# Reshaping a minibinder against a CARDB domain-containing protein

The target was a CARDB domain-containing protein from unclassified Halobacteriales, or possibly one domain of it.

Target sequence: MVREDEDSGAETVKVEGEAENVSGGELDYAEVEVKFYEGDTLAESFLDNINGWSAGETWAFEVQYSGIGEDAAAITDYEIRAGTSL

Starting binder: MKRRRPRMPRFPPSFPPMASRKRAVLADGEEVEASAPFYVAAPGVEFTEEMVEAVAESVEVPDDVEVEVEPERDERGRLVLALRFRRKRRQ

Structure prediction before any mutation:
């Protein structure tokens, strides 16, 4: 693909969202992991995390696939999970 | 659907429930908006089929998106609830 603008024009793929801590207490650590798939094949996984997540606090997370252009275009599915430390 | 609030299913007190609203930008540049709670069970607590179904029913997705809810174990052996999102084929 030929790029003609200053932001490169290269395709990317990401999962972003907001999570609210509704547990009633502080979470010392939380993470969101995203597995990016090409059809049924796992391409790669990445995570975003937060430390000291207060009760009722909204956390904006963003997980971006490292591939761009044709590599990003091949991603068809994603699987997302949340986790904490124990 | 785009004006609906997420609903929180009720689970045993040992769950650290999280609620989220997600927006994904897929490879073709389209955004997918979905709303789903995230849950992580404490060690020794397992998700039941009833809990998995309750989470699956609480997920709100556009008509062109499919979601599957599966319990998985993470790298540390903790039981987590994974959500798999896929856009239906487009014409």
């Amino acid at each position: 693909m030929v790029r003609e603008d200053e932001d490169s024009g290269a395709e990317t793929v990401k999962v972003e969202g907001e999570a609210e801590n509704v547990s009633g207490g502080e979470l010392d650590y939380a993470e969101v992991e995203v597995k990016f798939y090409e059809g049924d094949t796992l391409a790669e996984s990445f995570l975003d995390n937060i430390n000291g997540w207060s009760a009722g606090e909204t956390w904006a997370f963003e997980v971006q696939y490292s591939g761009i252009g044709e590599d990003a275009a091949a991603i068809t599915d994603y699987e997302i999970r949340a986790g904490t430390s124990l | 659907m785009k004006r609906r609030r997420p609903r929180m299913p009720r689970f045993p007190p040992s769950f650290p429930p999280m609620a989220s609203r997600k927006r994904a930008v897929l490879a073709d540049g389209e955004e997918v908006e979905a709303s789903a709670p995230f849950y992580v069970a404490a060690p020794g607590v397992e998700f039941t089929e009833e809990m998995v179904e309750a989470v699956a029913e609480s997920v709100e997705v556009p008509d062109d998106v499919e979601v599957e809810v599966e319990p998985e174990r993470d790298e540390r052996g903790r039981l987590v609830l994974a959500l798999r999102f896929r856009r239906k084929r487009r014409q």

All structures and binding effects here came from computation, not measurement.

## The paired strands and a neighboring loop

Round 1 changed the binder's valine 40 to aspartate, valine 80 to isoleucine and phenylalanine 85 to tryptophan. Val40 had rested on target Ala82 and Gly83, Val80 on target Arg81, and Phe85 on target Tyr78 and Ile80. The prediction placed the variant below the starting design, which remained the template, the best design so far. No reliable pose emerged; a charge on a nonpolar patch was one possible cause.

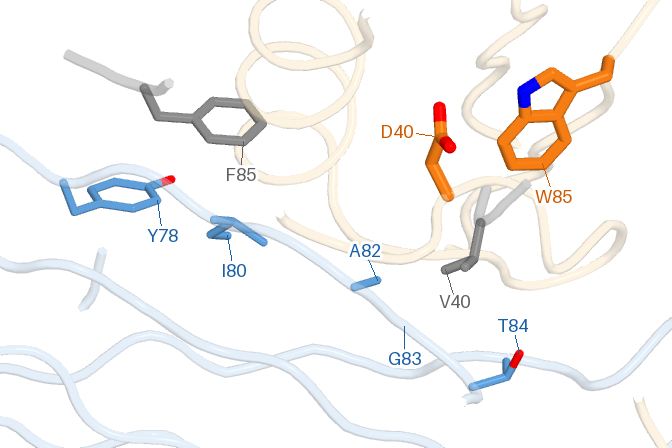
Valine 40 to aspartate and phenylalanine 85 to tryptophan, with old side chains gray, new ones orange, and target residues, including Tyr78, Ile80 and Ala82, blue. Here and below, any dashes link polar atoms that lie close in one sampled model; the description keeps to bonds found in a majority of the models.

Round 2 altered arginine 84 to lysine. The arginine had touched target Tyr37 and Glu79, hydrogen-bonded to the target's Gly39 backbone and formed a salt bridge with its Asp77. The predicted grip loosened, and the pose became uncertain. Lysine kept the charge, so arginine's reach and hydrogen bonding probably mattered.

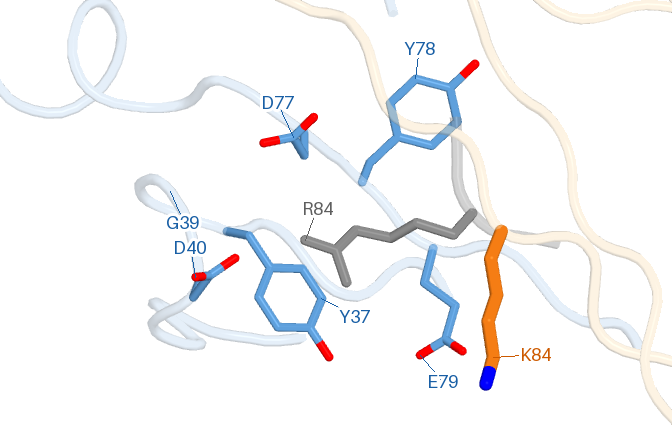
Arginine 84 to lysine, near target Tyr37, Gly39 and Asp77.

Round 3 changed alanine 27, a loop residue against target Ala73, to aspartate. This hurt predicted binding and left no dependable pose. A larger, charged side chain may have fitted poorly against the target's helix.

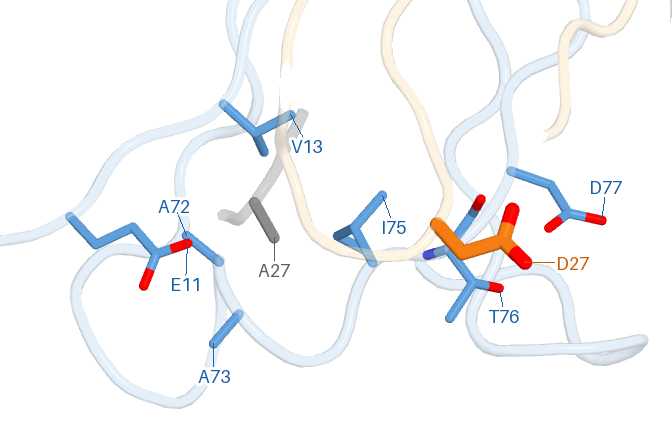
Alanine 27 to aspartate, overlaid on the template's pose near target Ala72 and Ala73.

Round 4 changed phenylalanine 85 to tyrosine. The phenylalanine had paired backbones with target Tyr78 and leaned on that residue and target Ile80. The prediction placed the variant above the template, which it replaced. Tyrosine kept those contacts, so they did not explain the gain, although binder Arg5 acquired a salt bridge to target Glu20.

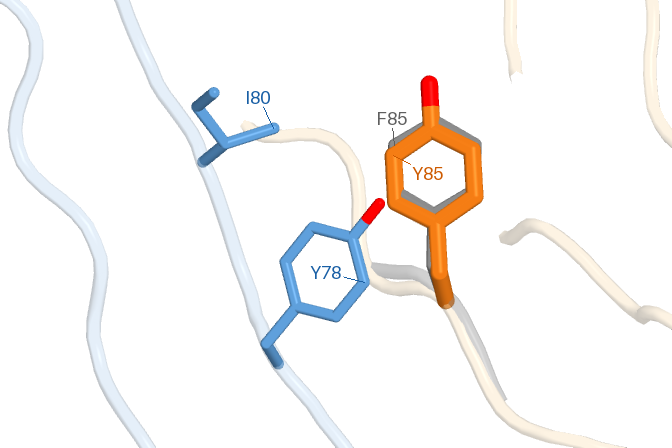
Phenylalanine 85 to tyrosine, beside target Tyr78 and Ile80.

Round 5 altered phenylalanine 38 to valine, valine 52 to leucine and tyrosine 85 back to phenylalanine. Phe38 had covered target Ile80 and Ala82, Tyr85 had met target Tyr78 and Ile80, and helical Val52 had no lasting target contact. The modelled grip loosened greatly, with no trustworthy pose. Losing the ring at 38 plausibly left a hydrophobic gap, though that substitution was not isolated.

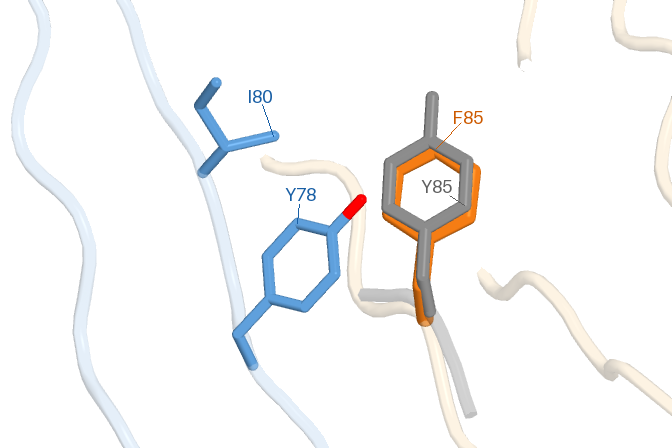
Tyrosine 85 to phenylalanine, beside target Tyr78 and Ile80.

Round 6 changed lysine 22, which lay against target Phe61 and Ile80, to histidine. This greatly helped predicted binding and was carried forward. Histidine kept both contacts, added target Val15 and hydrogen-bonded to target Tyr78. A compact, largely neutral ring probably suited this hydrophobic patch better than a charged chain.

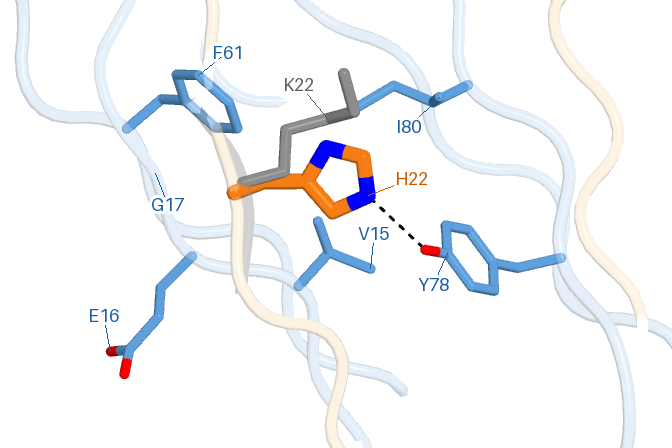
Lysine 22 to histidine, among target Val15, Phe61, Tyr78 and Ile80.

## Side chains across the shared sheets

Round 7 changed the binder's alanine 82, which touched target Glu79, to arginine. The prediction put it far below the template. Arginine formed salt bridges with target Glu33 and Glu79 but also pressed against target Lys35 and Arg81. Repulsion and crowding likely outweighed the new attractions.

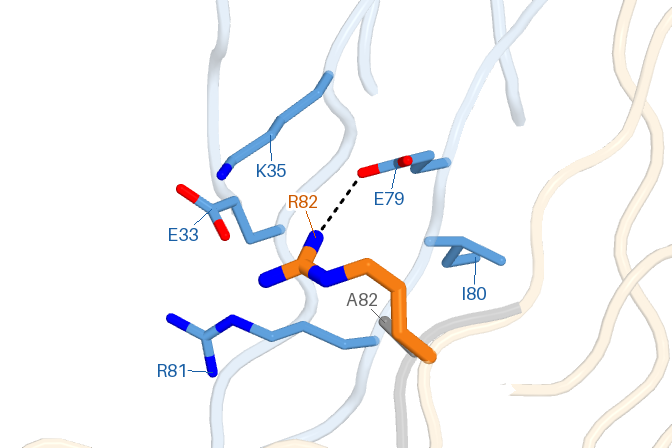
Binder alanine 82 to arginine, among target Glu33, Lys35, Glu79 and Arg81.

Round 8 altered arginine 23 to tyrosine, alanine 27 to valine and arginine 76 to leucine. Arg23 had held target Glu16 through backbone pairing and a salt bridge, Ala27 had met target Ala73 and Ile75, and Arg76 had grazed target Glu31. The predicted grip weakened. Tyrosine lay on target Gly17 instead, while valine and leucine made only glancing contacts. Losing the strand and loop anchors may both have contributed.

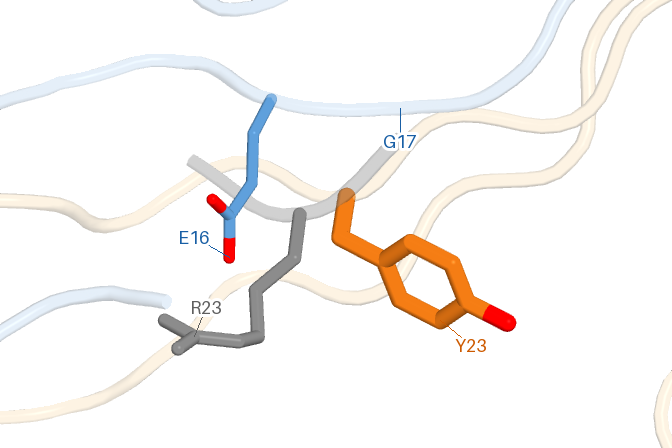
Arginine 23 to tyrosine, beside target Glu16 and Gly17.

Round 9 changed alanine 24 to methionine, glutamate 30 to serine and glutamate 70 to arginine. Only Ala24 had a steady partner, target Tyr78. The combination helped predicted binding and became the template. Methionine also reached target Val13, Val15, Phe36 and Asp77, while the other two still lacked steady contacts and binder His22 lost its hydrogen bond. Fuller hydrophobic packing was a plausible reason, but methionine was never tried alone.

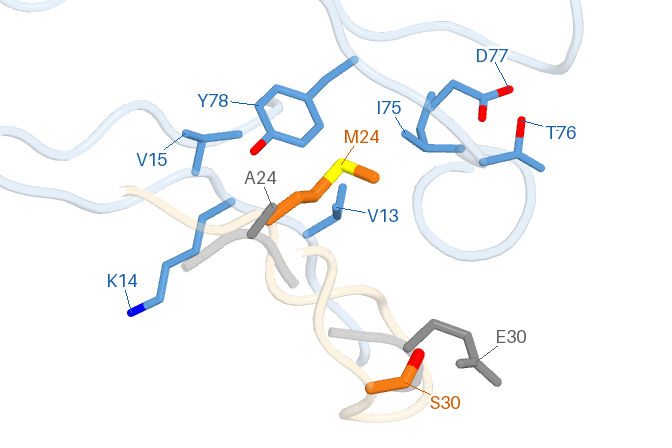
Alanine 24 to methionine and glutamate 30 to serine, with target Val13, Val15 and Tyr78.

Round 10 changed glutamate 72 to leucine, leucine 81 to serine and arginine 87 to isoleucine. Glu72 had bridged to target Lys35, Leu81 had brushed target Ile80 and Arg81, and Arg87 had hydrogen-bonded to target Asp77. The prediction fell far below the template. Isoleucine engaged target Tyr78, but the Lys35 bridge disappeared, and serine may have weakened the binder's own packing.

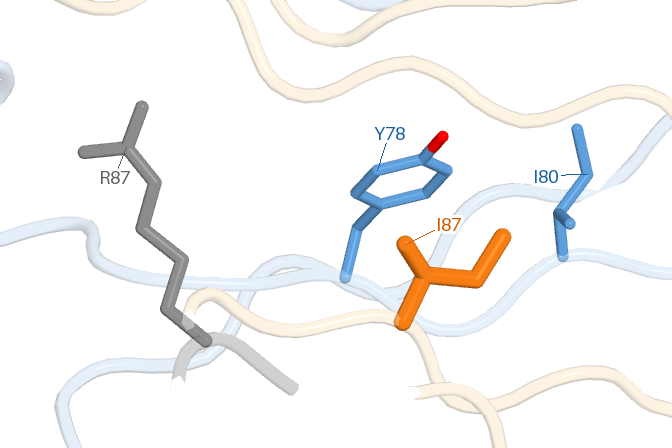
Arginine 87 to isoleucine near target Tyr78 and Ile80, with the template overlaid on the new pose.

Round 11 altered leucine 83, whose backbone paired with target Ile80, to histidine. The computed grip loosened. The pairing survived, so this residue's contacts offered no explanation, though binder Met24 lost touch with target Phe36.

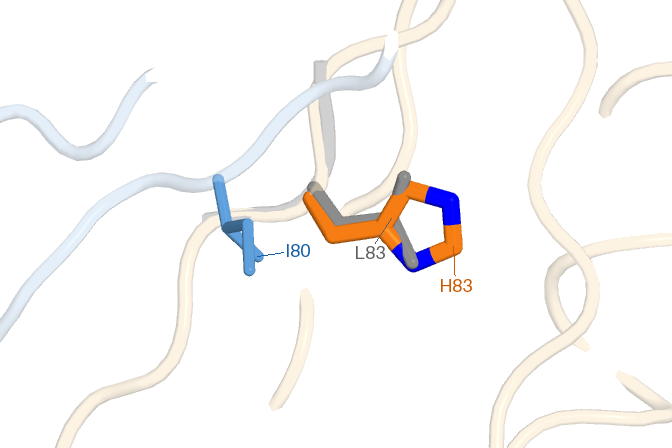
Leucine 83 to histidine, beside target Ile80.

Round 12 changed arginine 21 to phenylalanine, glutamate 72 to lysine and arginine 84 to glutamine. Arg21 had bridged to target Glu18 and Glu72 to target Lys35, while Arg84 had met target Tyr37, Gly39 and Glu79. Together they badly hurt predicted binding. Both bridges vanished, lysine paired with target Glu79 but faced the positive Lys35, and glutamine retained only Glu79. Several polar losses probably added up.

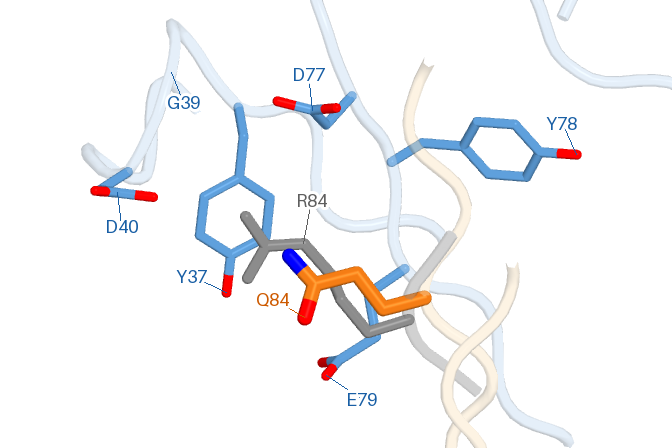
Arginine 84 to glutamine, near target Tyr37, Gly39 and Glu79.

## Along the binder's first strand

Round 13 changed arginine 21 to aspartate, histidine 22 to aspartate and tyrosine 85 to phenylalanine. Arg21 had held target Glu18, and both rings had rested on target Tyr78 and Ile80. The prediction ranked the variant far below the template. The pose shifted and both aspartates largely disengaged, while phenylalanine kept tyrosine's contacts. Negative charge likely suited neither the glutamate nor the hydrophobic patch.

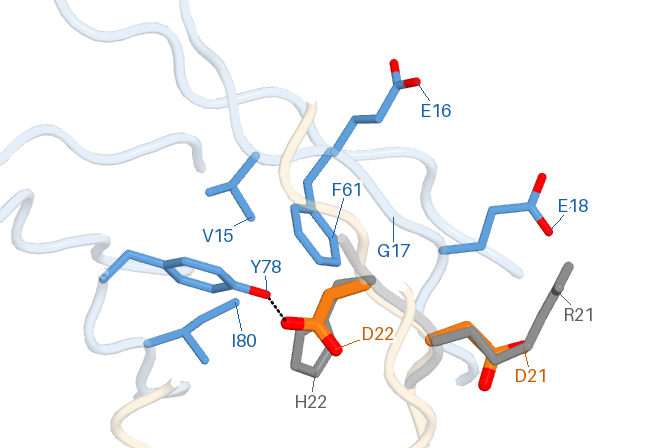
Histidine 22 and arginine 21 to aspartate, near target Glu18, Phe61 and Tyr78.

Round 14 altered valine 25, whose backbone paired with target Lys14, to leucine. The predicted grip stayed about the same, and the template was retained. Leucine added packing against target Lys14 and Glu16, perhaps offset by contacts lost at binder His22 and Met24.

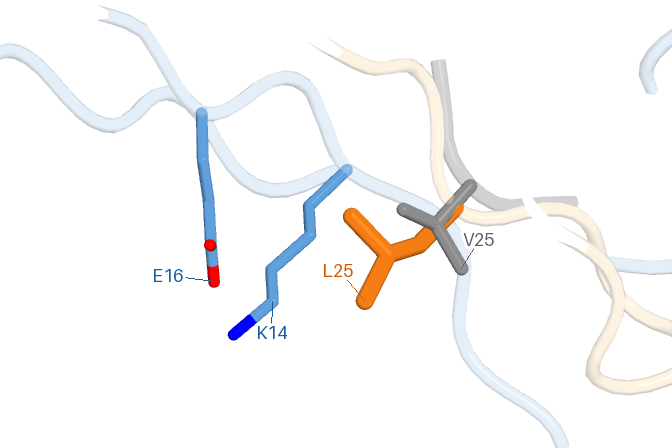
Valine 25 to leucine, beside target Lys14 and Glu16.

Round 15 changed the binder's alanine 19, backbone-paired with target Glu20, to arginine. This hurt predicted binding. Arginine kept the pairing and added a salt bridge to Glu20, so its own contacts did not explain the decline. Losses elsewhere, including binder Met24 against target Phe36, may have mattered more.

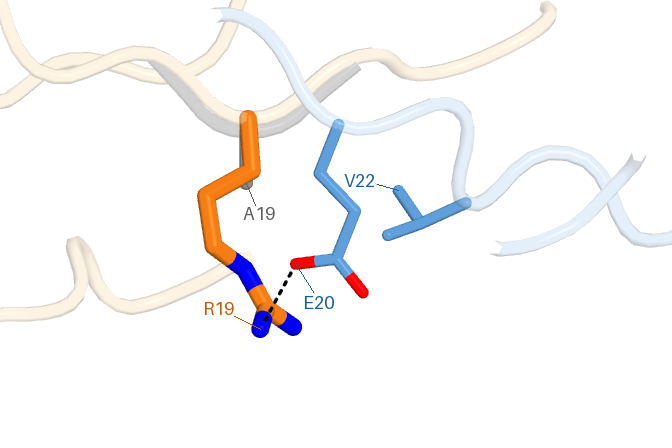
Binder alanine 19 to arginine, near target Glu20 and Val22.

Round 16 changed alanine 19 to glycine, arginine 21 to lysine and alanine 27 to threonine. Their respective target partners had been Glu20, Glu18, and the helical pair Ala72 and Ala73. The prediction landed far below the template, without a credible pose. Glycine may have made the strand too flexible, or threonine crowded the helix.

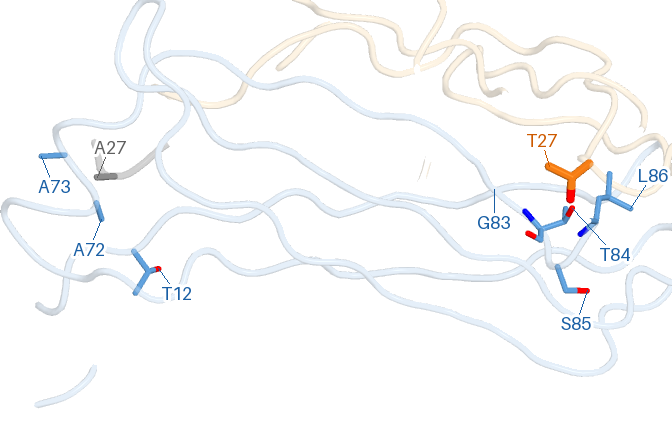
Alanine 27 to threonine, overlaid on the template's pose, with target Ala72 and Ala73.

Round 17 altered arginine 21 to aspartate, leucine 26 to aspartate and leucine 83 to methionine. These had contacted target Glu18, Thr76 and Ile80, respectively. The modelled grip loosened sharply. Backbone pairing at 21 and 83 persisted, but the Glu18 salt bridge was gone and binder Asp26 only skimmed target Glu11 through Val13. The added acids were probably unwelcome along this glutamate-rich edge.

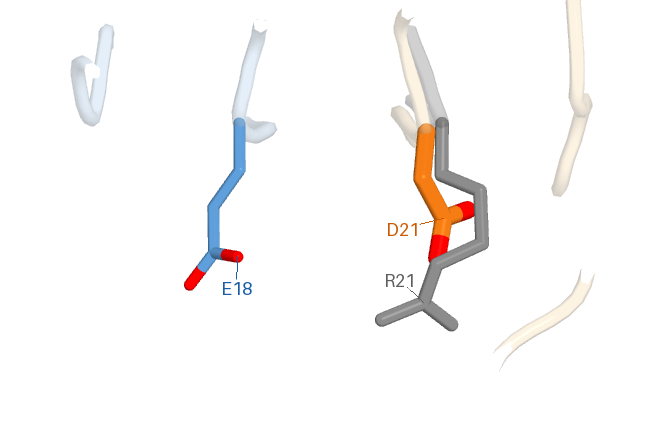
Arginine 21 to aspartate, beside target Glu18.

Round 18 changed proline 16 to isoleucine, valine 25 to isoleucine and aspartate 74 to glutamine. Pro16 had grazed target Ser23 and Leu27, Val25 had paired with target Lys14, and Asp74 had bridged to target Arg81 while near target Glu31. The substitutions helped predicted binding and were kept. Ile16 settled on target Leu27, Ile25 on target Lys14 and Glu16, and Gln74 on target Arg81. Added packing and relief of repulsion from Glu31 were both plausible causes, though similar packing at 25 had brought no gain in round 14.

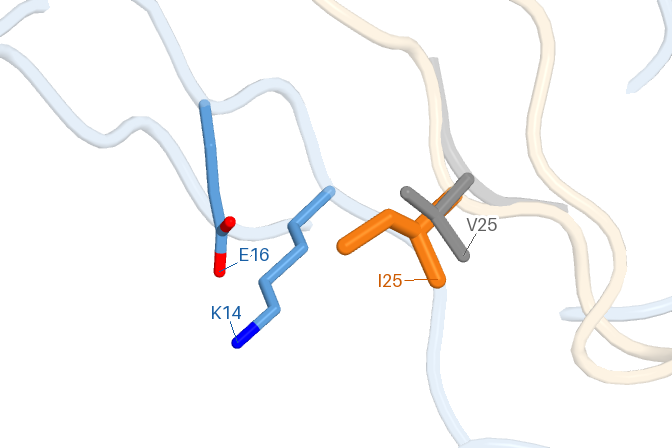
Valine 25 to isoleucine, beside target Lys14 and Glu16.

## The whole interface

The best design carried the substitutions from rounds 4, 6, 9 and 18. It was predicted to bind far better than the start, with a confidently modelled interface.

Final binder: MKRRRPRMPRFPPSFIPMASRHRMILADGSEVEASAPFYVAAPGVEFTEEMVEAVAESVEVPDDVEVEVRPERQERGRLVLALRYRRKRRQ

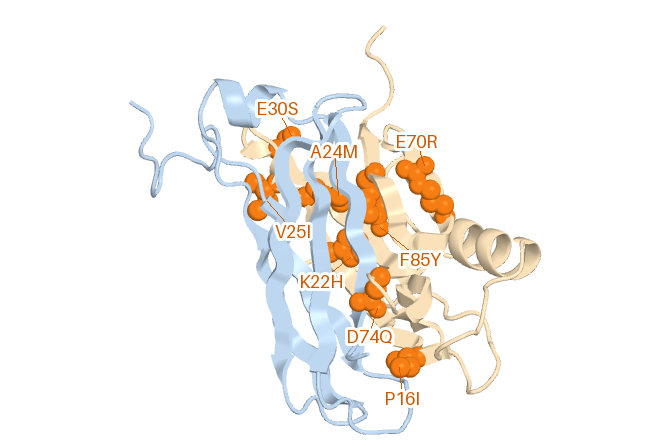
The final complex, with the target pale blue, the binder pale orange and substituted side chains as orange spheres.

The predictions favored a binder that paired backbones along two target edges: binder residues 17 to 25 with target Val22 through Lys14, and binder Leu83 and Tyr85 with target Ile80 and Tyr78. Over the target's hydrophobic patch, they preferred histidine at binder position 22 and tyrosine at 85, each supported by a single substitution. Binder Met24, Phe38, Ile16, Ile25 and Gln74 had support only from combinations.

Elsewhere on the binder, the predictions favored arginine at 84, leucine at 83 and small alanines at 19, 27 and 82. Less certainly, they favored Arg21 and Arg23 facing target glutamates, and Glu72 facing target Lys35. They disfavored designs with aspartate along the first strand or against nonpolar surfaces, and new salt bridges that came with crowding or like-charged neighbors.